The target was the Roadblock/LC7 domain-containing protein from a Candidatus Helarchaeota archaeon.

Target sequence: MEQQIRQILKKVTRRVQLVVLVDKNGLPIMSWDIQSKKMIDPSMETVVAGIGAAVLSLAESTAAIMDQGDLKELIIKKENGTIVLLNAGENAVLVGVLPPKAGIDNALVSLKIVANQIAKLQISPGQSIPKPEPSSDIFVPDID

Starting binder: NKYEKEIKKLIEKIIEYANEDERPNIKVIIEQAIRLLAAYDKSKSKGMSKLITIIIDIVMDLLIKILRSLLEYLEKRKQ

Predicted starting complex, target first:
Amino acid sequence: MEQQIRQILKKVTRRVQLVVLVDKNGLPIMSWDIQSKKMIDPSMETVVAGIGAAVLSLAESTAAIMDQGDLKELIIKKENGTIVLLNAGENAVLVGVLPPKAGIDNALVSLKIVANQIAKLQISPGQSIPKPEPSSDIFVPDID
Amino acid sequence: NKYEKEIKKLIEKIIEYANEDERPNIKVIIEQAIRLLAAYDKSKSKGMSKLITIIIDIVMDLLIKILRSLLEYLEKRKQ
Repeated sequence: MEQQIRQILKKVTRRVQLVVLVDKNGLPIMSWDIQSKKMIDPSMETVVAGIGAAVLSLAESTAAIMDQGDLKELIIKKENGTIVLLNAGENAVLVGVLPPKAGIDNALVSLKIVANQIAKLQISPGQSIPKPEPSSDIFVPDID
Repeated sequence: NKYEKEIKKLIEKIIEYANEDERPNIKVIIEQAIRLLAAYDKSKSKGMSKLITIIIDIVMDLLIKILRSLLEYLEKRKQ
């Protein structure tokens, strides 16, 4: 499985700076820096994985409330960079980081092809976090 | 944390307007917002790469926009 994933991630266009494959619990599966042709530092990998899983999950729940259907892709284009988030099957997320002014259309096509190939591997979740039971008690917890 | 006050304010208003059947999704939104705020605080630590800082700033700006869009939707629905 690991070797198959690595070969798939290597196929991403050089328009992309790096990719991180993440399970839906926010655990990194594999990363690839397209420019340096190496996995990224484990501490960076962990942070990007956590961010990607969290923002995608939040966006999915928001779309559900707004009755907008299934989230297809999330693209955040800013002057200092672009982030692309794609579902890579039921249990994984592909995070793509693009440099400033990169051609998004070609990068997105490449990322979608890779995400679909990963989806066909049917990656199992690491350790699932139990989904909370529906509850009438909602509060804003203290942060820290 | 420059995002914390705005996110907390938005979440409190979202909870006020939400229906009972939306509470499971609201809970996910709160949990993930907390994770993102924790990631932002961690990005202020020494040793974080410039790339990570850029990614986190982009994501935090998006988080604010998502929450504002959700609140606007809920407010219109209650009209």

All structures and binding outcomes here were computed, and none was checked by experiment.

The first variant, E22D with A39L in the binder's second helix, was predicted to be beneficial. Ala39 had only grazed target Ile51, whereas leucine packed against both Gly50 and Ile51. Glycine leaves room on a helix surface, which the larger side chain plausibly filled. Asp22 kept the old contact with target Ile65. Neither edit was tested alone, and both were carried forward in the current lead.

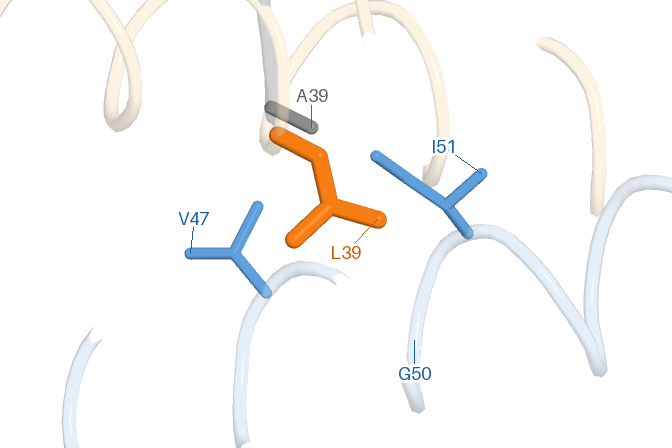
A39L beside target Val47, Gly50 and Ile51, with the old side chain gray, the new one orange and target residues blue. Each close-up shows one of several predicted models, with close polar atoms joined by dashes; the description keeps to bonds found in a majority of the models.

With I29V, I34D and R35N in the second helix and L51M in the third, predicted binding was much weaker. Ile29 had lain across target Leu58, Ser61 and Thr62, and the shorter valine no longer reached Thr62. Asp34 made no lasting contact, while Asn35 picked up target Ile138 and Met51 added target Met44. The binder also shifted, making blame hard to assign.

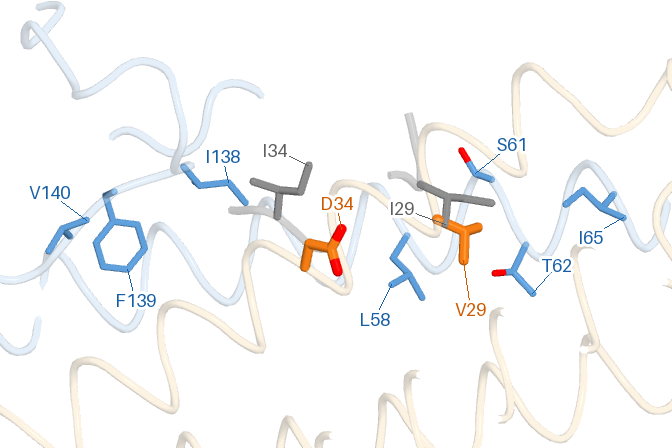
I29V and I34D with target Leu58, Ser61, Thr62 and Ile138 to Val140.

M60L and Y73F, both in the third helix, were disfavored by the calculation. Position 60 had no stable target contact either way, and Phe73 met target Ile65 and Met66 just as tyrosine had. Some packing was lost elsewhere, including binder Ile56 against target Ile51, but the edited positions offered no clear explanation.

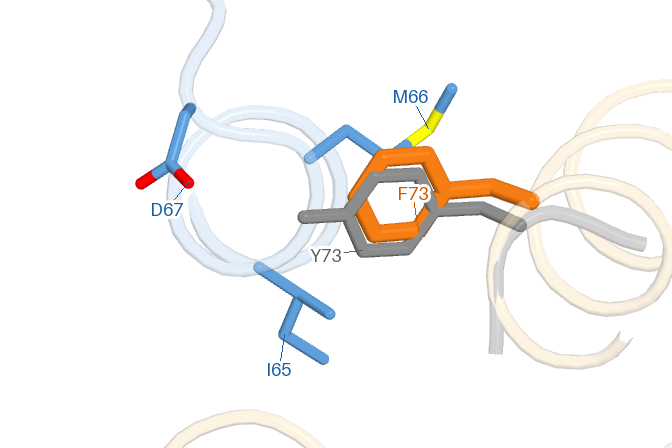
Y73F near target Ile65, Met66 and Asp67.

The combination of I26V, L51I, I55V and I66A was predicted to be deleterious. Val26 nearly lost touch with target Ile65, and Ala66 gave up most of the packing isoleucine had made on target Leu58 and Thr62. Val55 retained target Ile83 and Val97, and binder Ile51 added target Leu18 and Met44. Trimming hydrophobic side chains facing the target's helix probably cost more than those additions returned.

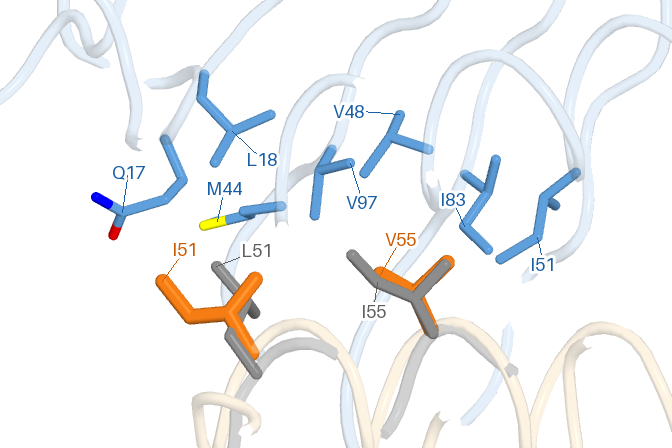
I55V and L51I with target Gln17, Leu18, Met44, Ile83 and Val97.

R23N with L62I was strongly disfavored. Position 23 made only glancing contacts before and after. In the third helix, Leu62 had covered target strand residues Leu74 and Ile76, but isoleucine kept only Ile76. Isoleucine branches close to the backbone and may have fitted awkwardly here, although the lost contact alone hardly explained so large a drop.

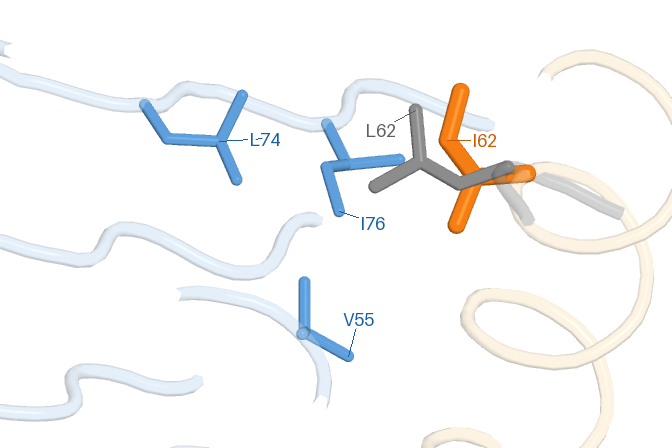
L62I near target Val55, Leu74 and Ile76.

Predicted binding was also far weaker for I30L plus Y73P. Leu30 lost isoleucine's contact with Ile143 in the target's tail, and Pro73 no longer rested on target Ile65 and Met66. Proline lacks the backbone hydrogen needed for helical hydrogen bonding, so it may have disturbed the end of the third helix. The binder moved, and its Asn25 lost a hydrogen bond to target Ser61.

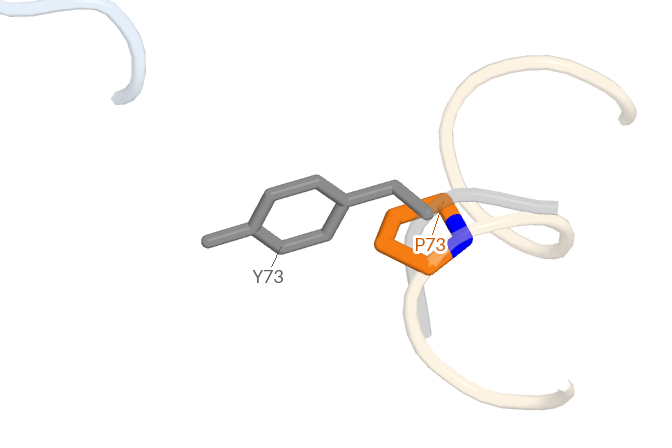
Y73P, with the old binder laid onto the new pose and no target residue near enough to draw.

I30F together with D61W was predicted to be neutral, so the current lead stayed. Phe30 let go of target Ile143. In the third helix, Asp61 had formed a salt bridge with target Lys78, and tryptophan instead lay against Lys78 and Ile76. Lysine's long hydrocarbon stem can support an aromatic ring, so packing may have compensated for the lost charge pair.

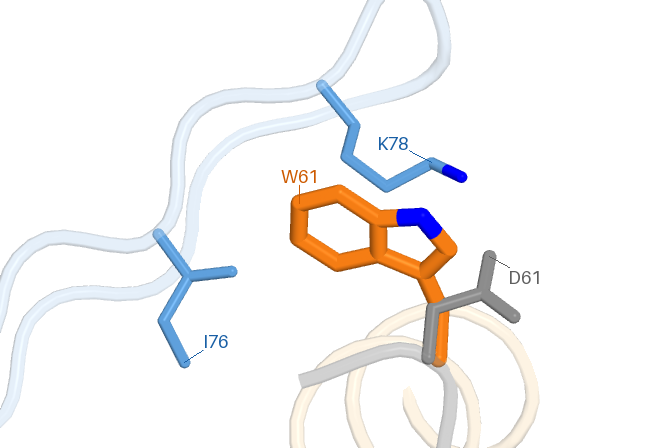
D61W beside target Ile76 and Lys78.

The calculation disfavored a variant carrying E4D, K8R, I58L and V59I. In the first helix, Asp4 lost target Ile138 and Arg8 only brushed target Phe139. In the third, binder Leu58 kept isoleucine's partners on the target's strands, and Ile59 added target Ile83. The contacts did not reveal whether looser tail packing or subtler changes in shape were responsible.

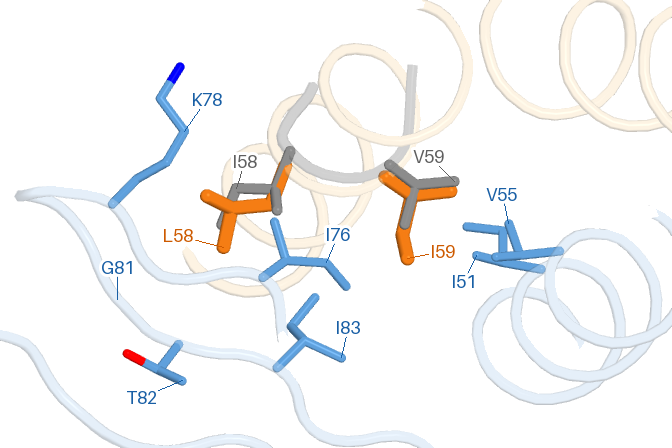
I58L and V59I among target Ile51, Val55, Ile76, Lys78, Gly81 and Ile83.

D41E, K42H, D61N and L70F together gave weaker predicted binding. Position 41 stayed clear of the target, and His42 loosened lysine's contact with target Val47. Uncharged Asn61 lost the salt bridge to target Lys78 without the replacement packing tryptophan had offered. Phe70 kept target Thr62, Ile65 and Met66, but binder Ile66 lost Thr62, perhaps displaced by the nearby ring.

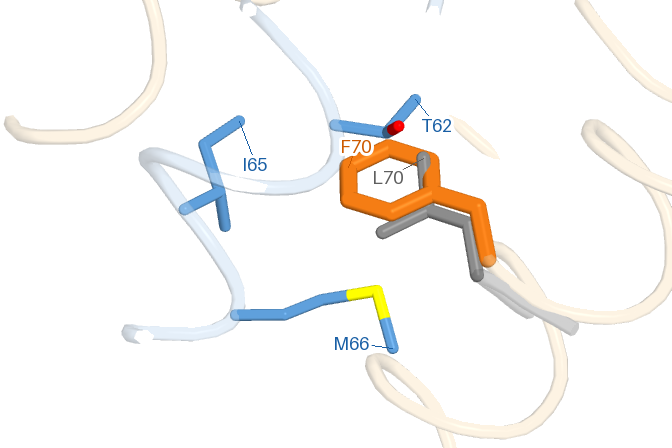
L70F against target Thr62, Ile65 and Met66.

The pair I7F and L70Y was predicted to be highly deleterious. Position 7, in the first helix, had no persistent target contact in either form. Tyr70 retained only target Ile65, losing Thr62 and Met66, and binder Asn25 and Val28 came away from target Ser61. A bulky ring with a polar tip probably suited this largely nonpolar patch less well than leucine.

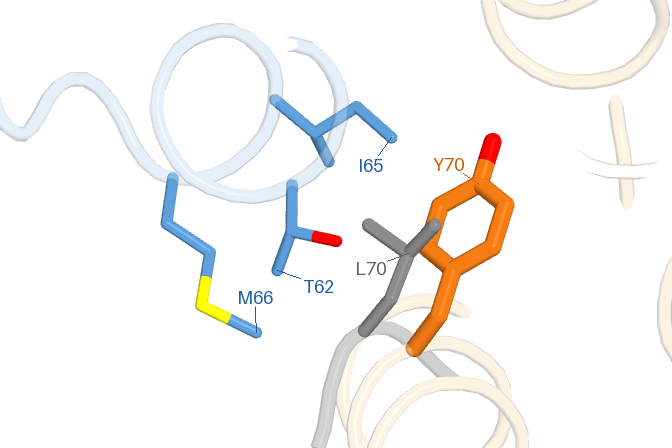
L70Y with target Thr62, Ile65 and Met66.

E4W with V59F was disfavored by the calculation. Trp4 touched target Ile143 instead of Ile138. Val59 had sat on target Ile51 and Val55, and phenylalanine additionally reached Gly52, Ile76, Ile83 and Leu85. The binder shifted, however, suggesting that the ring may have been accommodated at the expense of the overall fit.

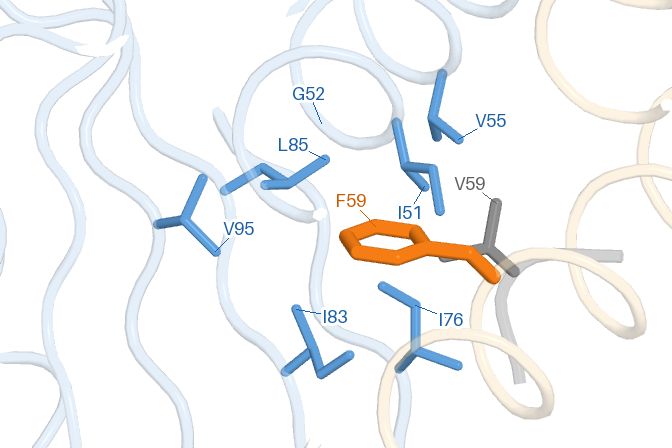
V59F among target Ile51, Gly52, Val55, Ile76, Ile83 and Leu85.

For I54T, L62A, S69A and Y73F, all in the third helix, predicted binding was stronger, and this variant became the current lead. Thr54 kept target Asn80, a reasonable partner for a polar side chain. Ala62 kept target Ile76 but lost Leu74, so that loss was tolerable, and binder Ile55 gained target Ile51. Ala69 still only skimmed target Met66, and Phe73 kept tyrosine's contacts. Alanine favors helices and may have steadied this one, but no edit was isolated, and Y73F had also appeared in a disfavored variant.

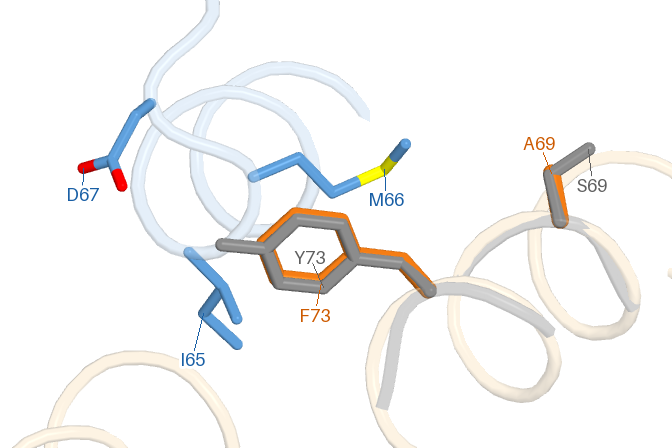
Y73F and S69A near target Ile65, Met66 and Asp67.

Q32R with F73H left predicted binding essentially unchanged and was not kept. In the second helix, Arg32 preserved glutamine's packing on target Ala54, Ser57 and Leu58 and added a hydrogen bond to Ser57. The more polar His73 held target Met66 but lost Ile65. The gain and loss may have canceled, or both may have been minor.

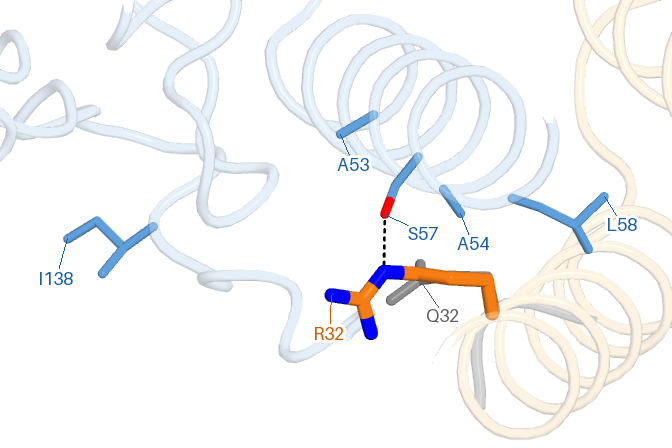
Q32R beside target Ala54, Ser57 and Leu58.

The next variant, I29F with E31I, was predicted to be deleterious. Phe29 retained target Leu58 but lost Ser61 and Thr62, and the hydrogen bond from binder Asn25 to Ser61 disappeared. Ile31 made only a faint new contact with target Lys131. The ring seemed to fit the target's helix less snugly than isoleucine.

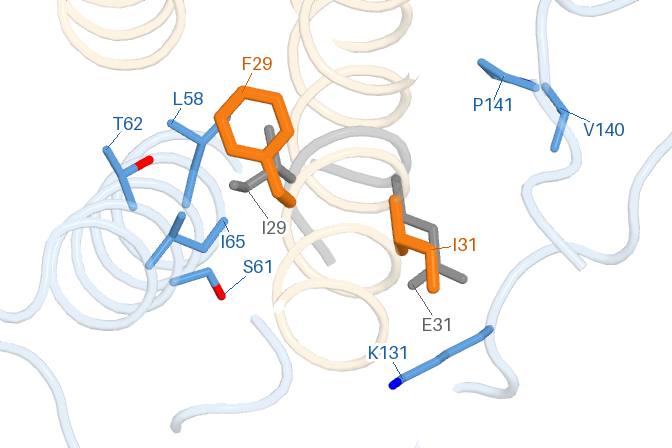
I29F and E31I with target Leu58, Ser61, Thr62 and Lys131.

I29K and E31R made predicted binding much weaker. Position 31 had no steady target partner either way. Lys29 kept isoleucine's contacts, added target Ile65 and hydrogen-bonded to the backbone of target Ser61. However, binder Asp22 and Ile26 lost Ile65, and Val28 lost Ser61. Lysine likely crowded its neighbors while placing a charge where no acidic partner balanced it.

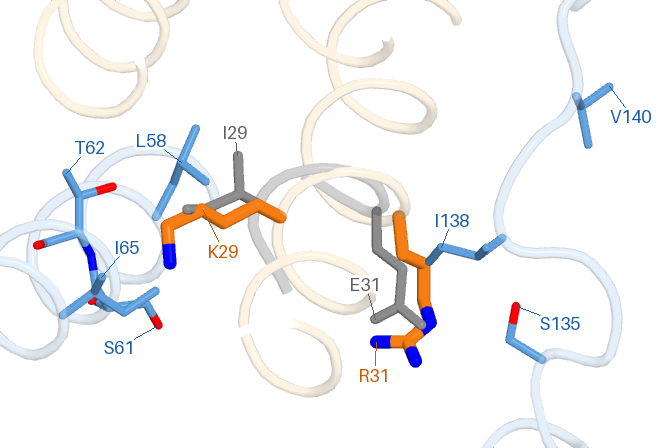
I29K and E31R with target Leu58, Ser61, Thr62 and Ile65.

The calculation strongly disfavored I29Y with I58S. Tyr29 added target Ile65 and a hydrogen bond to target Thr62, but the binder shifted and its Asn25 left target Ser61. In the third helix, Ile58 had nestled among target Ile76, Lys78, Asn80, Gly81 and Ile83, a site that the small, polar serine scarcely reached. Either edit could have been costly.

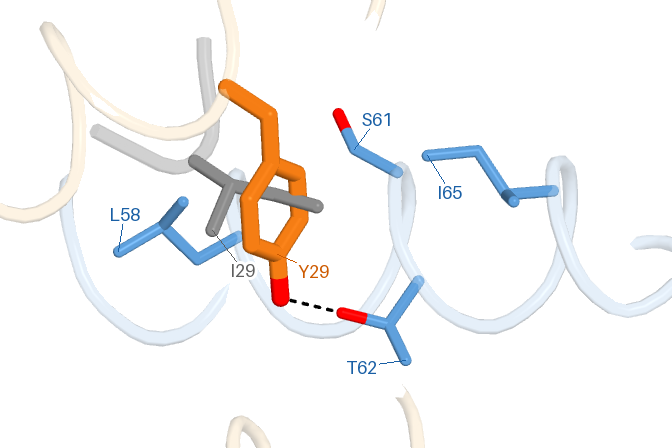
I29Y near target Leu58, Ser61, Thr62 and Ile65.

Q32N, I34D, R35I and I56L were predicted to be neutral as a set and were not carried forward. Asn32 lost target Ser57, Asp34 lost target Phe139 and Pro141, and Ile35 kept target Ala54 but gave up arginine's hydrogen bond to the backbone of target Asn25. Leu56 still met target Ile51. The binder shifted and gained some packing elsewhere. This tolerance suggested that I34D alone had not caused the large drop when it appeared with I29V.

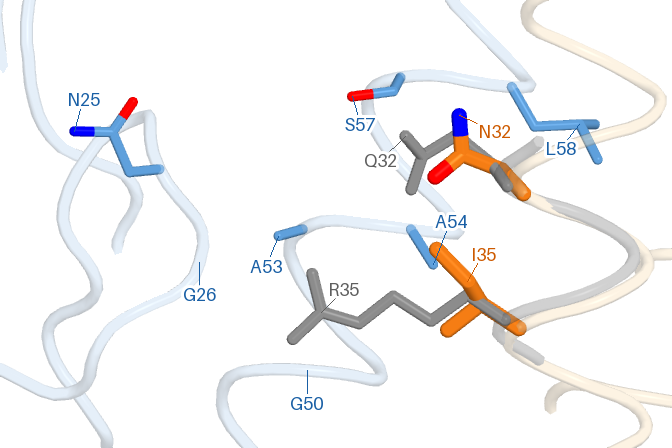
Q32N and R35I near target Asn25, Ala54, Ser57 and Leu58.

The best design overall carried E22D, A39L, I54T, L62A, S69A and Y73F. It had a confidently modelled interface and stronger predicted binding than the start.

Final binder: NKYEKEIKKLIEKIIEYANEDDRPNIKVIIEQAIRLLALYDKSKSKGMSKLITTIIDIVMDALIKILRALLEFLEKRKQ

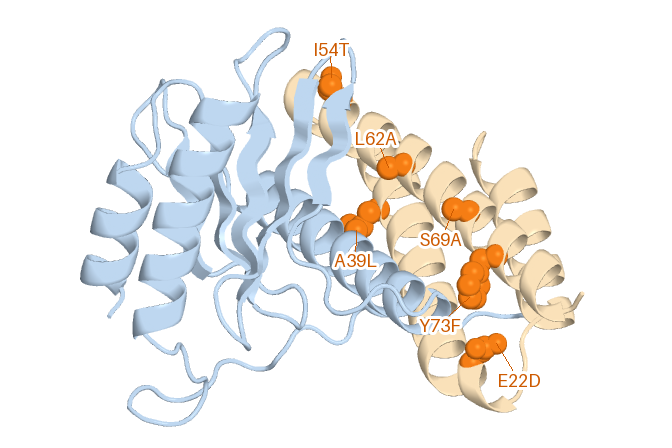
The final complex, with the target pale blue, the binder pale orange and side chains that differ from the start as orange spheres.

The predictions favored medium-sized aliphatic side chains against the target's helical stretch from Val47 to Met66: binder Ile29, Leu36, Leu39, Val59, Ile66 and Leu70. Binder Ile55 and Ile58 extended that packing onto the target's strands around Ile76, Ile83 and Val97. Because edits came in groups, each preference remained an inference, but position 29 gave the most consistent signal, since every variant replacing its isoleucine was disfavored.

At the edges, the calculation accepted a small residue at binder position 62, threonine at 54, phenylalanine or histidine at 73, and either a salt bridge or aromatic packing from position 61 to target Lys78. Contacts with the target's tail appeared more expendable. The predictions argued against aromatic rings at binder positions 29, 59 and 70, lysine at 29, shrinking 58 or 66, isoleucine at 62, proline in the third helix, and changes that broke the hydrogen bond between binder Asn25 and target Ser61.